Researcher: The target is a Por secretion system C-terminal sorting domain-containing protein from Epilithonimonas, possibly just one domain of it. The site combines several strands with neighbouring loop residues, and the binder is a nanobody.

Target sequence: MVTLAADNSGKNGILIYKDNENFIVKSENNLDEVSVYDTVGRLIYISKNAKKEVLINKNNLPEGMYIIKAISRNTTITKKVLK

Starting nanobody: QVQLQESGGGLVQPGGSLRLSCAASGRISGIYASSWFRQAPGKEREFVAVANYELGGTFYADSVQGRFTVSRDDAKNTVYLQMNSLKPEDTAVYYCAILRRISPDSTKPYWGQGTQVTVSS

A model of the two together, with the target as the first chain:
Amino acid sequence: MVTLAADNSGKNGILIYKDNENFIVKSENNLDEVSVYDTVGRLIYISKNAKKEVLINKNNLPEGMYIIKAISRNTTITKKVLK
Amino acid sequence: QVQLQESGGGLVQPGGSLRLSCAASGRISGIYASSWFRQAPGKEREFVAVANYELGGTFYADSVQGRFTVSRDDAKNTVYLQMNSLKPEDTAVYYCAILRRISPDSTKPYWGQGTQVTVSS
Repeated sequence: MVTLAADNSGKNGILIYKDNENFIVKSENNLDEVSVYDTVGRLIYISKNAKKEVLINKNNLPEGMYIIKAISRNTTITKKVLK
Repeated sequence: QVQLQESGGGLVQPGGSLRLSCAASGRISGIYASSWFRQAPGKEREFVAVANYELGGTFYADSVQGRFTVSRDDAKNTVYLQMNSLKPEDTAVYYCAILRRISPDSTKPYWGQGTQVTVSS
């Protein structure tokens, strides 16, 4: 099942959502950074591969709140997601 | 083992401000991130705010966005939560956490003991 976040849907060209297996970040432009943190600020994942889509497998992550930061050109989006 | 202690809590009227501090009894160097949580009577502990100082990024729970600010004083290895425009629903025990860098690839969390904040007229 795909869950979309209405607040960030397409407005800055960056879309952050999830399906059953992954946190998903898509962008119209290359993503300069996608990073995932837990609520104490521990870095769980980071990608700087300049791609337009990043999938972060969440199957082995504990249930709880995660924070996803995505950067593309001059735009930075930070969004809370639940597993 | 090092433990953290929050200070600056207390009783305040609605609309007031408090600044919570979080420091260790000994020195904690290498603060990588800090975060704040709170627990109201009869409720589960909830996330309030987090800042990652190395990679950047600060995030606040919706209920406190625009009213609370997380910061750090590098010289004192102390982290703060500035709370403005306080409301009765902010009444809770507030807990800090500090994530310290142990090595290039490793971090260690430290938790505070909590401080009471009561917002009441």

Modeller: All structures and binding outcomes here are computed predictions, not measurements. Numbering runs sequentially along each chain, without an antibody scheme. The target presents Glu33, Tyr37, Met65, Ile67, Lys69, Thr78 and Lys80 on strands, and Thr39, Val40, Gly41, Arg42 and Leu43 on a loop. Each candidate is made from, and compared with, the best design so far: the parent.

Researcher: Where does S35W, in CDR1, stand relative to the parent?

Modeller: Far behind in predicted binding. Binder Ser35 hydrogen-bonds to the backbone of target Thr39, whereas the tryptophan candidate has no reliable placement. The large ring probably sacrifices that bond and crowds the loop.

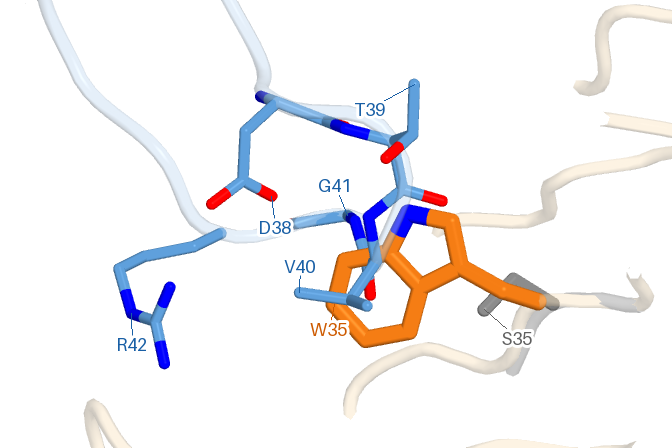
S35W overlaid on the parent's pose, with the old side chain gray, the new one orange and target residues Asp38 through Arg42 blue. Each close-up shows one of several predicted models, with close polar atoms joined by dashes; only those that persist from model to model count as bonds in the text.

Researcher: What happens to binding with G57P, in CDR2?

Modeller: It is predicted to fall sharply. Binder Gly57 only grazes target Lys69, yet proline leaves no convincing complex. Lost contact hardly explains that; proline's constrained backbone may distort CDR2.

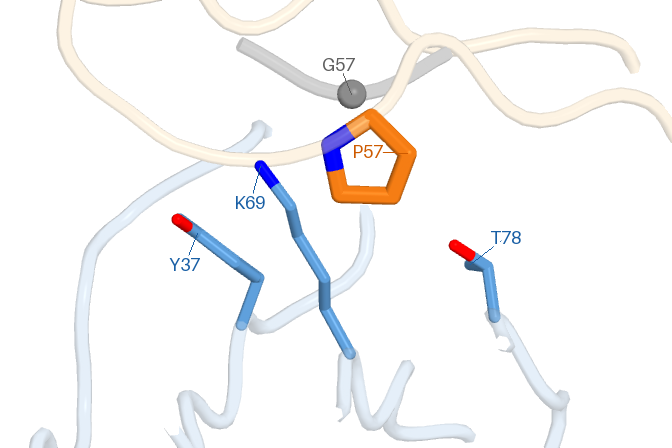
G57P overlaid on the parent's pose, with target Tyr37, Lys69 and Thr78.

Researcher: Would L55W, also in CDR2, make the binder better?

Modeller: Probably not; modelled binding looks unchanged, so leucine stays. Binder Leu55 rests against target Leu43, while tryptophan meets target Tyr37, Lys69 and Thr78 instead. Binder Ser35 also loses its bond to target Thr39, so gains and losses may cancel.

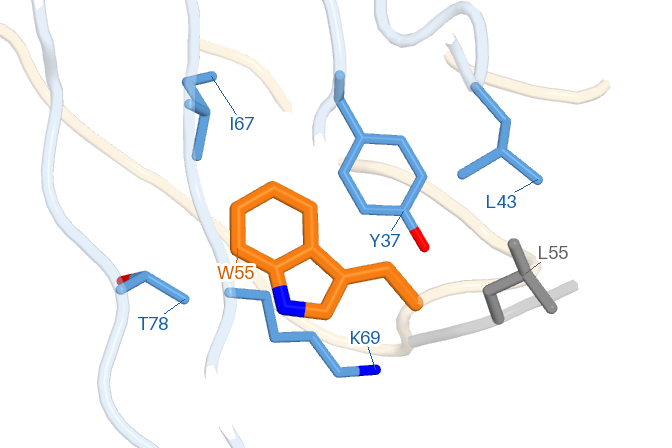
L55W with target Tyr37, Leu43, Lys69 and Thr78.

Researcher: Would the nanobody bind better or worse after N52E?

Modeller: Much worse, by prediction. Asn52 in CDR2 lies against target Tyr37 and hydrogen-bonds to the backbone of target Gly41. With glutamate, no dependable binding mode emerges. It is longer, charged and unable to donate a hydrogen bond, any of which could spoil the fit.

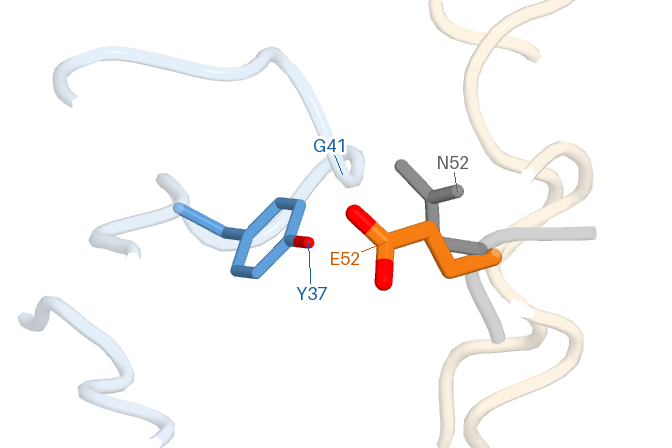
N52E overlaid on the parent's pose, with target Tyr37 and Gly41.

Researcher: Does F59T reduce affinity for the target?

Modeller: Yes, predicted affinity drops greatly. Phe59 in CDR2 spreads across target Ile67, Thr78, Lys79 and Lys80, while the threonine candidate has no trustworthy pose. A small polar side chain probably cannot cover the nonpolar surface those residues offer.

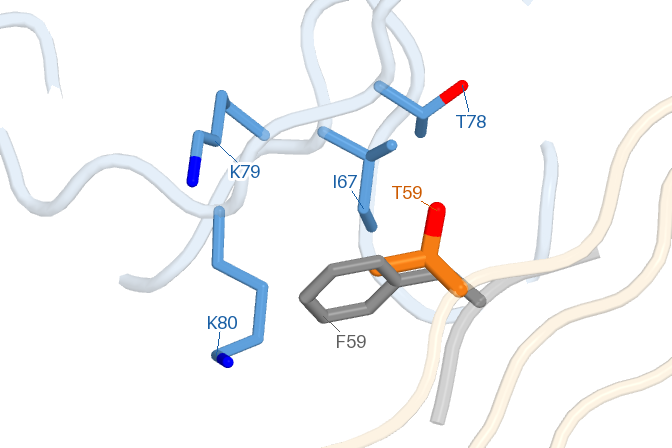
F59T with target Ile67, Thr78, Lys79 and Lys80.

Researcher: A33Y, in CDR1: good idea or bad idea for binding?

Modeller: Bad idea in the prediction; binding drops steeply. Binder Ala33 sits against target Gly41, and tyrosine leaves the docking uncertain. A methyl group facing glycine suggests a close approach with no room for a ring.

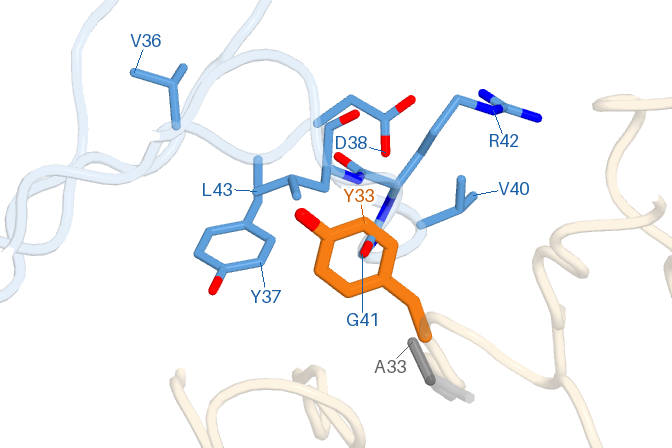
A33Y overlaid on the parent's pose, with target Tyr37, Val40, Gly41 and Arg42.

Researcher: How does T58A compare with the parent?

Modeller: It comes out ahead in predicted binding and becomes the new parent. Neither threonine nor alanine at this CDR2 position touches the target consistently, so direct contacts do not explain the gain.

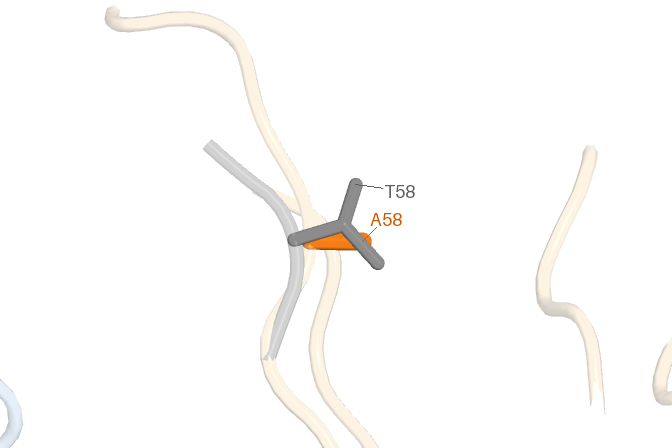
T58A, with no target residue close enough to be drawn.

Researcher: If F59L goes in, what happens to binding?

Modeller: Computed binding decreases heavily. Binder Phe59's coverage of target Ile67 and Thr78 through Lys80 gives way to an unresolved interface. Leucine is hydrophobic too, so oiliness alone seems insufficient here.

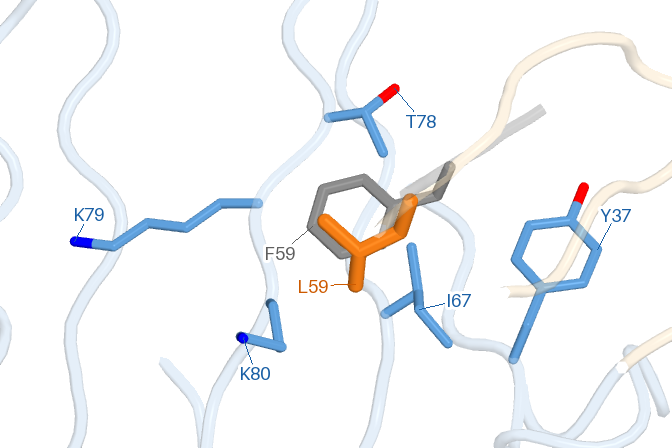
F59L with target Tyr37, Ile67, Thr78 and Lys80.

Researcher: Would L55F improve the binder?

Modeller: Probably not; expected binding is similar, and the parent stays. Binder Leu55 now touches target Tyr37 and Leu43, and its backbone hydrogen-bonds to target Lys69. Phenylalanine keeps only the Leu43 contact, and binder Leu99 loses touch with target Gly41. Those interactions appear dispensable.

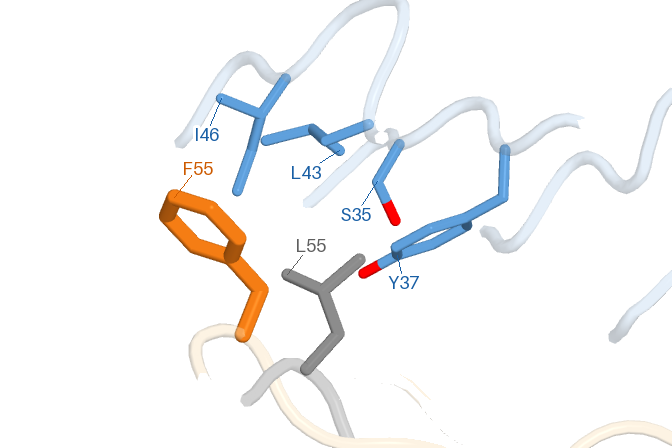
L55F with target Ser35, Tyr37, Leu43 and Ile46.

Researcher: Is binding better or worse after L99D, in CDR3?

Modeller: Far worse, as modelled. Binder Leu99 nestles against target Gly41 and Arg42, but aspartate yields no credible complex. Although an acid can pair with arginine, this spot may need nonpolar packing, and burying a charge is costly.

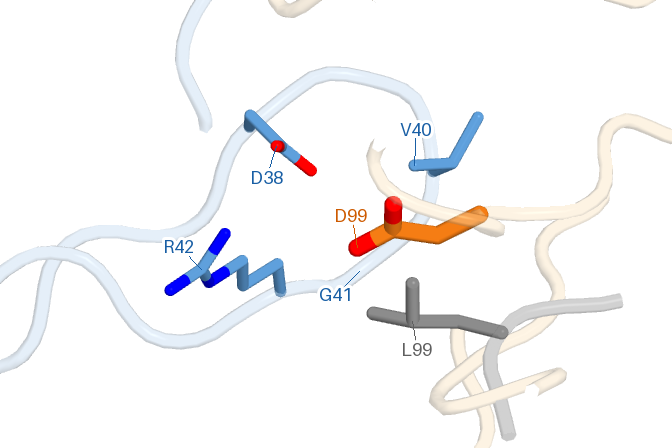
L99D with target Asp38, Val40, Gly41 and Arg42.

Researcher: Does F59M lower affinity?

Modeller: Yes, a large loss is predicted. Methionine gives no reliable arrangement to replace binder Phe59's contacts with target Ile67 and Thr78 through Lys80. Taken with threonine and leucine, this suggests that these strands favor a broad, flat aromatic ring.

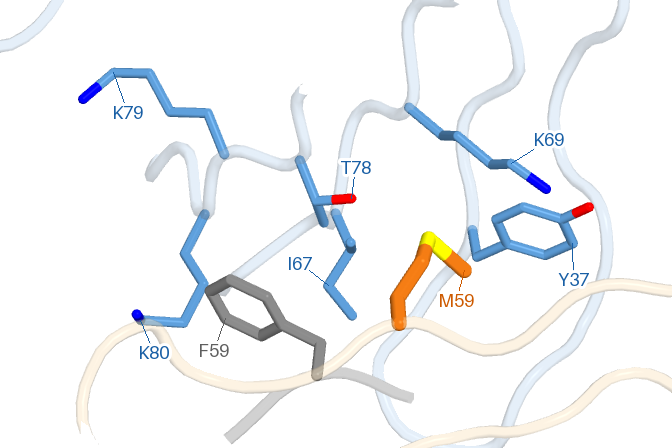
F59M with target Tyr37, Ile67, Thr78 and Lys80.

Researcher: Is D105S a good or bad idea for binding?

Modeller: Neither, really. Predicted binding holds steady, and the substitution is not kept. This CDR3 position makes no lasting target contact with either side chain, which may be why its charge matters little.

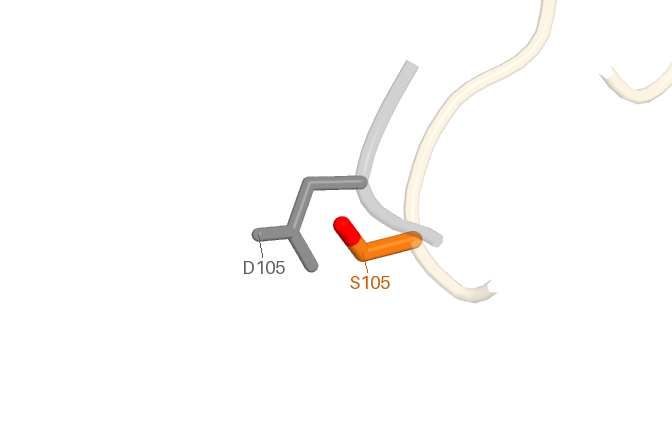
D105S, with no target residue near enough to show.

Researcher: Where does P109V stand against the parent?

Modeller: Ahead in computed binding, so it is carried forward alongside T58A. Pro109 in CDR3 has no stable target contact, whereas valine packs against target Val40. Binder Val50 also gains contact with target Thr39. Fuller nonpolar packing around the target loop plausibly helps, as might releasing proline's backbone constraint.

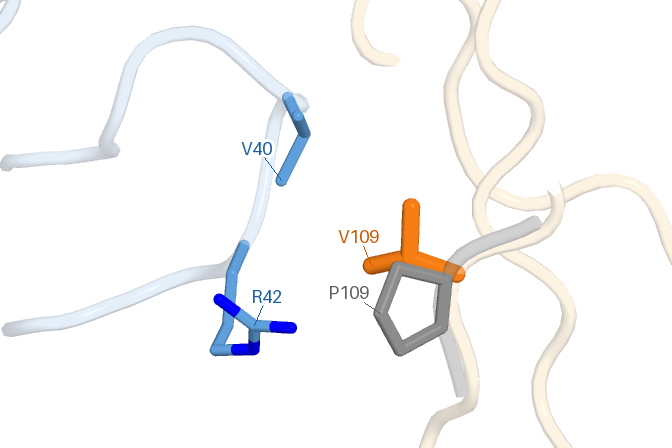
P109V with target Val40 and Arg42.

Researcher: What does introducing L99F do to binding?

Modeller: Binding is expected to decrease sharply. Binder Leu99 fits against target Gly41 and Arg42, while the phenylalanine candidate cannot be placed with confidence. Given the aspartate result, both size and nonpolar character seem to matter.

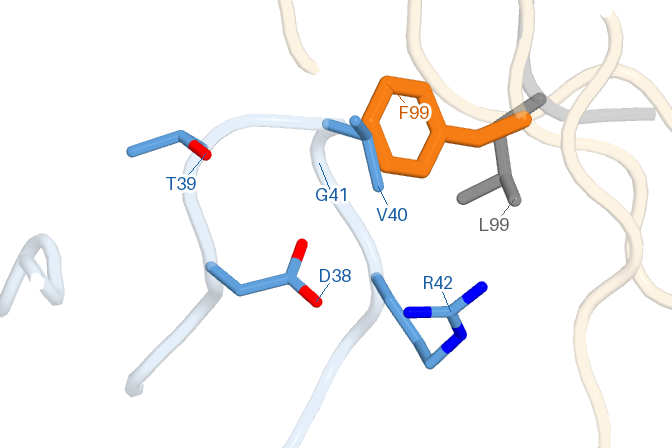
L99F overlaid on the parent's pose, with target Asp38 through Arg42.

Researcher: Would T107D make a better binder?

Modeller: Probably not; predicted binding is about the same, so threonine remains. Thr107 in CDR3 only brushes target Arg42. Aspartate forms a salt bridge with it, but binder Gly56 loses its backbone hydrogen bond to target Lys69. That loss, or the cost of stripping water from the charges, may offset the bridge.

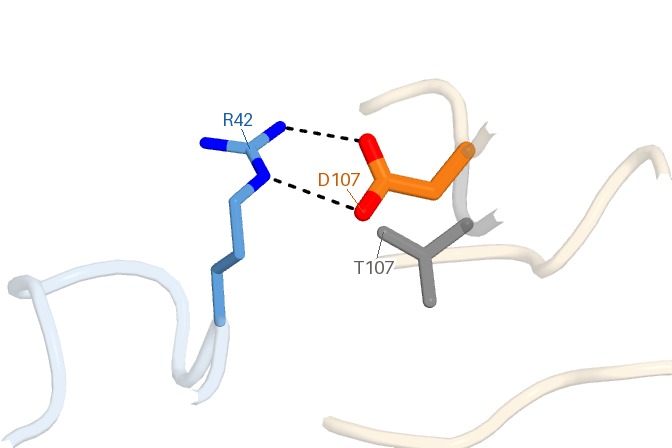
T107D with target Arg42.

Researcher: Would it bind better or worse with G57E?

Modeller: Much better, by prediction, and this candidate becomes the parent. Binder Gly57 has no persistent contact at this stage. Glutamate lies against target Tyr37 and Lys69 and forms a salt bridge with that lysine, though it also approaches the negative charge of target Glu33.

Elsewhere, binder Phe47 gains contact with target Ile67, binder Phe59 meets target Tyr37, and the backbone of binder Tyr60 hydrogen-bonds to target Lys80. Binder Leu55 and Gly56 lose their backbone bonds to target Lys69, and Phe59 leaves target Lys79. The charge pair and new contacts apparently outweigh those losses and any repulsion.

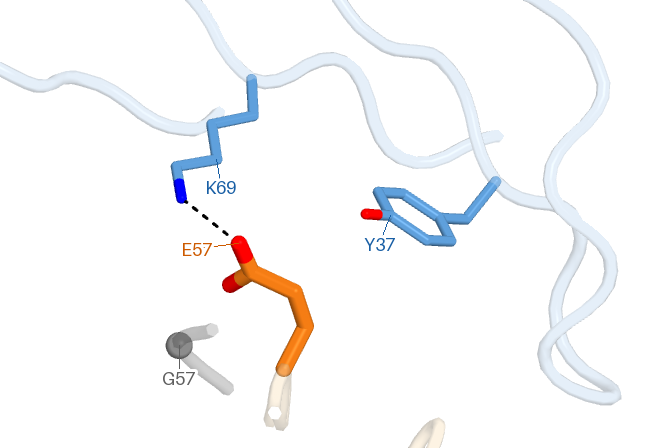
G57E with target Tyr37 and Lys69.

Researcher: Does E57R weaken affinity?

Modeller: Yes, modelled affinity falls greatly. Binder Glu57 touches target Tyr37 and pairs with target Lys69; arginine gives no convincing bound arrangement. A bulkier, positive side chain probably turns attraction to that lysine into repulsion.

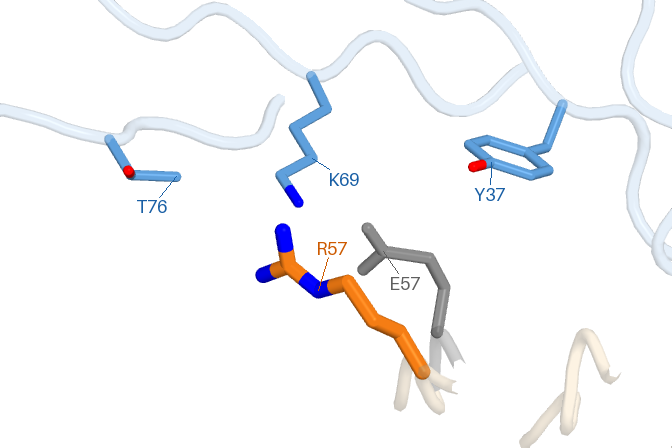
E57R overlaid on the parent's pose, with target Tyr37, Lys69 and Thr76.

Researcher: S103T: good or bad for binding?

Modeller: Neither; binding is predicted to hold steady, and the parent is retained. Neither serine nor threonine at this CDR3 position keeps contact with the target, so the extra methyl group likely has little to act on.

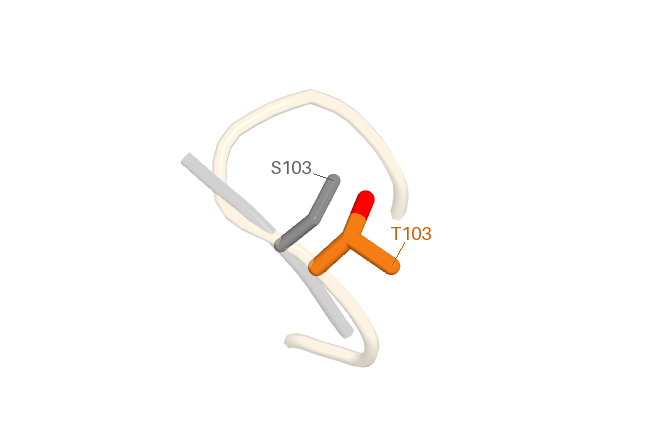
S103T, with no target residue within drawing range.

Researcher: Which design is best overall?

Modeller: The one carrying G57E, T58A and P109V. It is predicted to bind far better than the starting nanobody, and its interface is modelled with confidence.

Final sequence: QVQLQESGGGLVQPGGSLRLSCAASGRISGIYASSWFRQAPGKEREFVAVANYELGEAFYADSVQGRFTVSRDDAKNTVYLQMNSLKPEDTAVYYCAILRRISPDSTKVYWGQGTQVTVSS

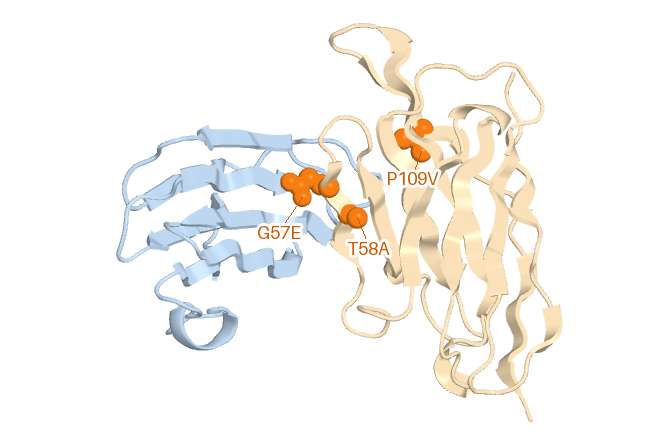
The whole final complex, with the target pale blue, the binder pale orange and the side chains changed by G57E, T58A and P109V as orange spheres.

Researcher: What does this target want from a binder?

Modeller: Around the target loop, the predictions favor a close fit: small Ala33 against target Gly41, with compact, polar Ser35 and Asn52 bonding to the backbone of target Thr39 and Gly41. The binder's nonpolar Phe37, Val50, Val109 and Trp111 gather around target Val40, and its medium-sized aliphatic Leu99 rests on target Arg42.

On the strands, they favor aromatic Phe59 over target Tyr37, Ile67 and Thr78, and acidic Glu57 beside target Lys69. From the framework, Phe47 covers target Met65 and Ile67, while Tyr60's backbone and Asp62's charge engage target Lys80, though no candidate tests these positions. Alanine is preferred to threonine at binder position 58, for unclear reasons.

In the binder, the predictions argue against large rings at 33, 35 and 99, glutamate at 52, aspartate at 99, proline or arginine at 57, and losing the ring at 59. Positions 55, 103, 105 and 107 tolerate the substitutions tried without a predicted gain, even when one adds a salt bridge.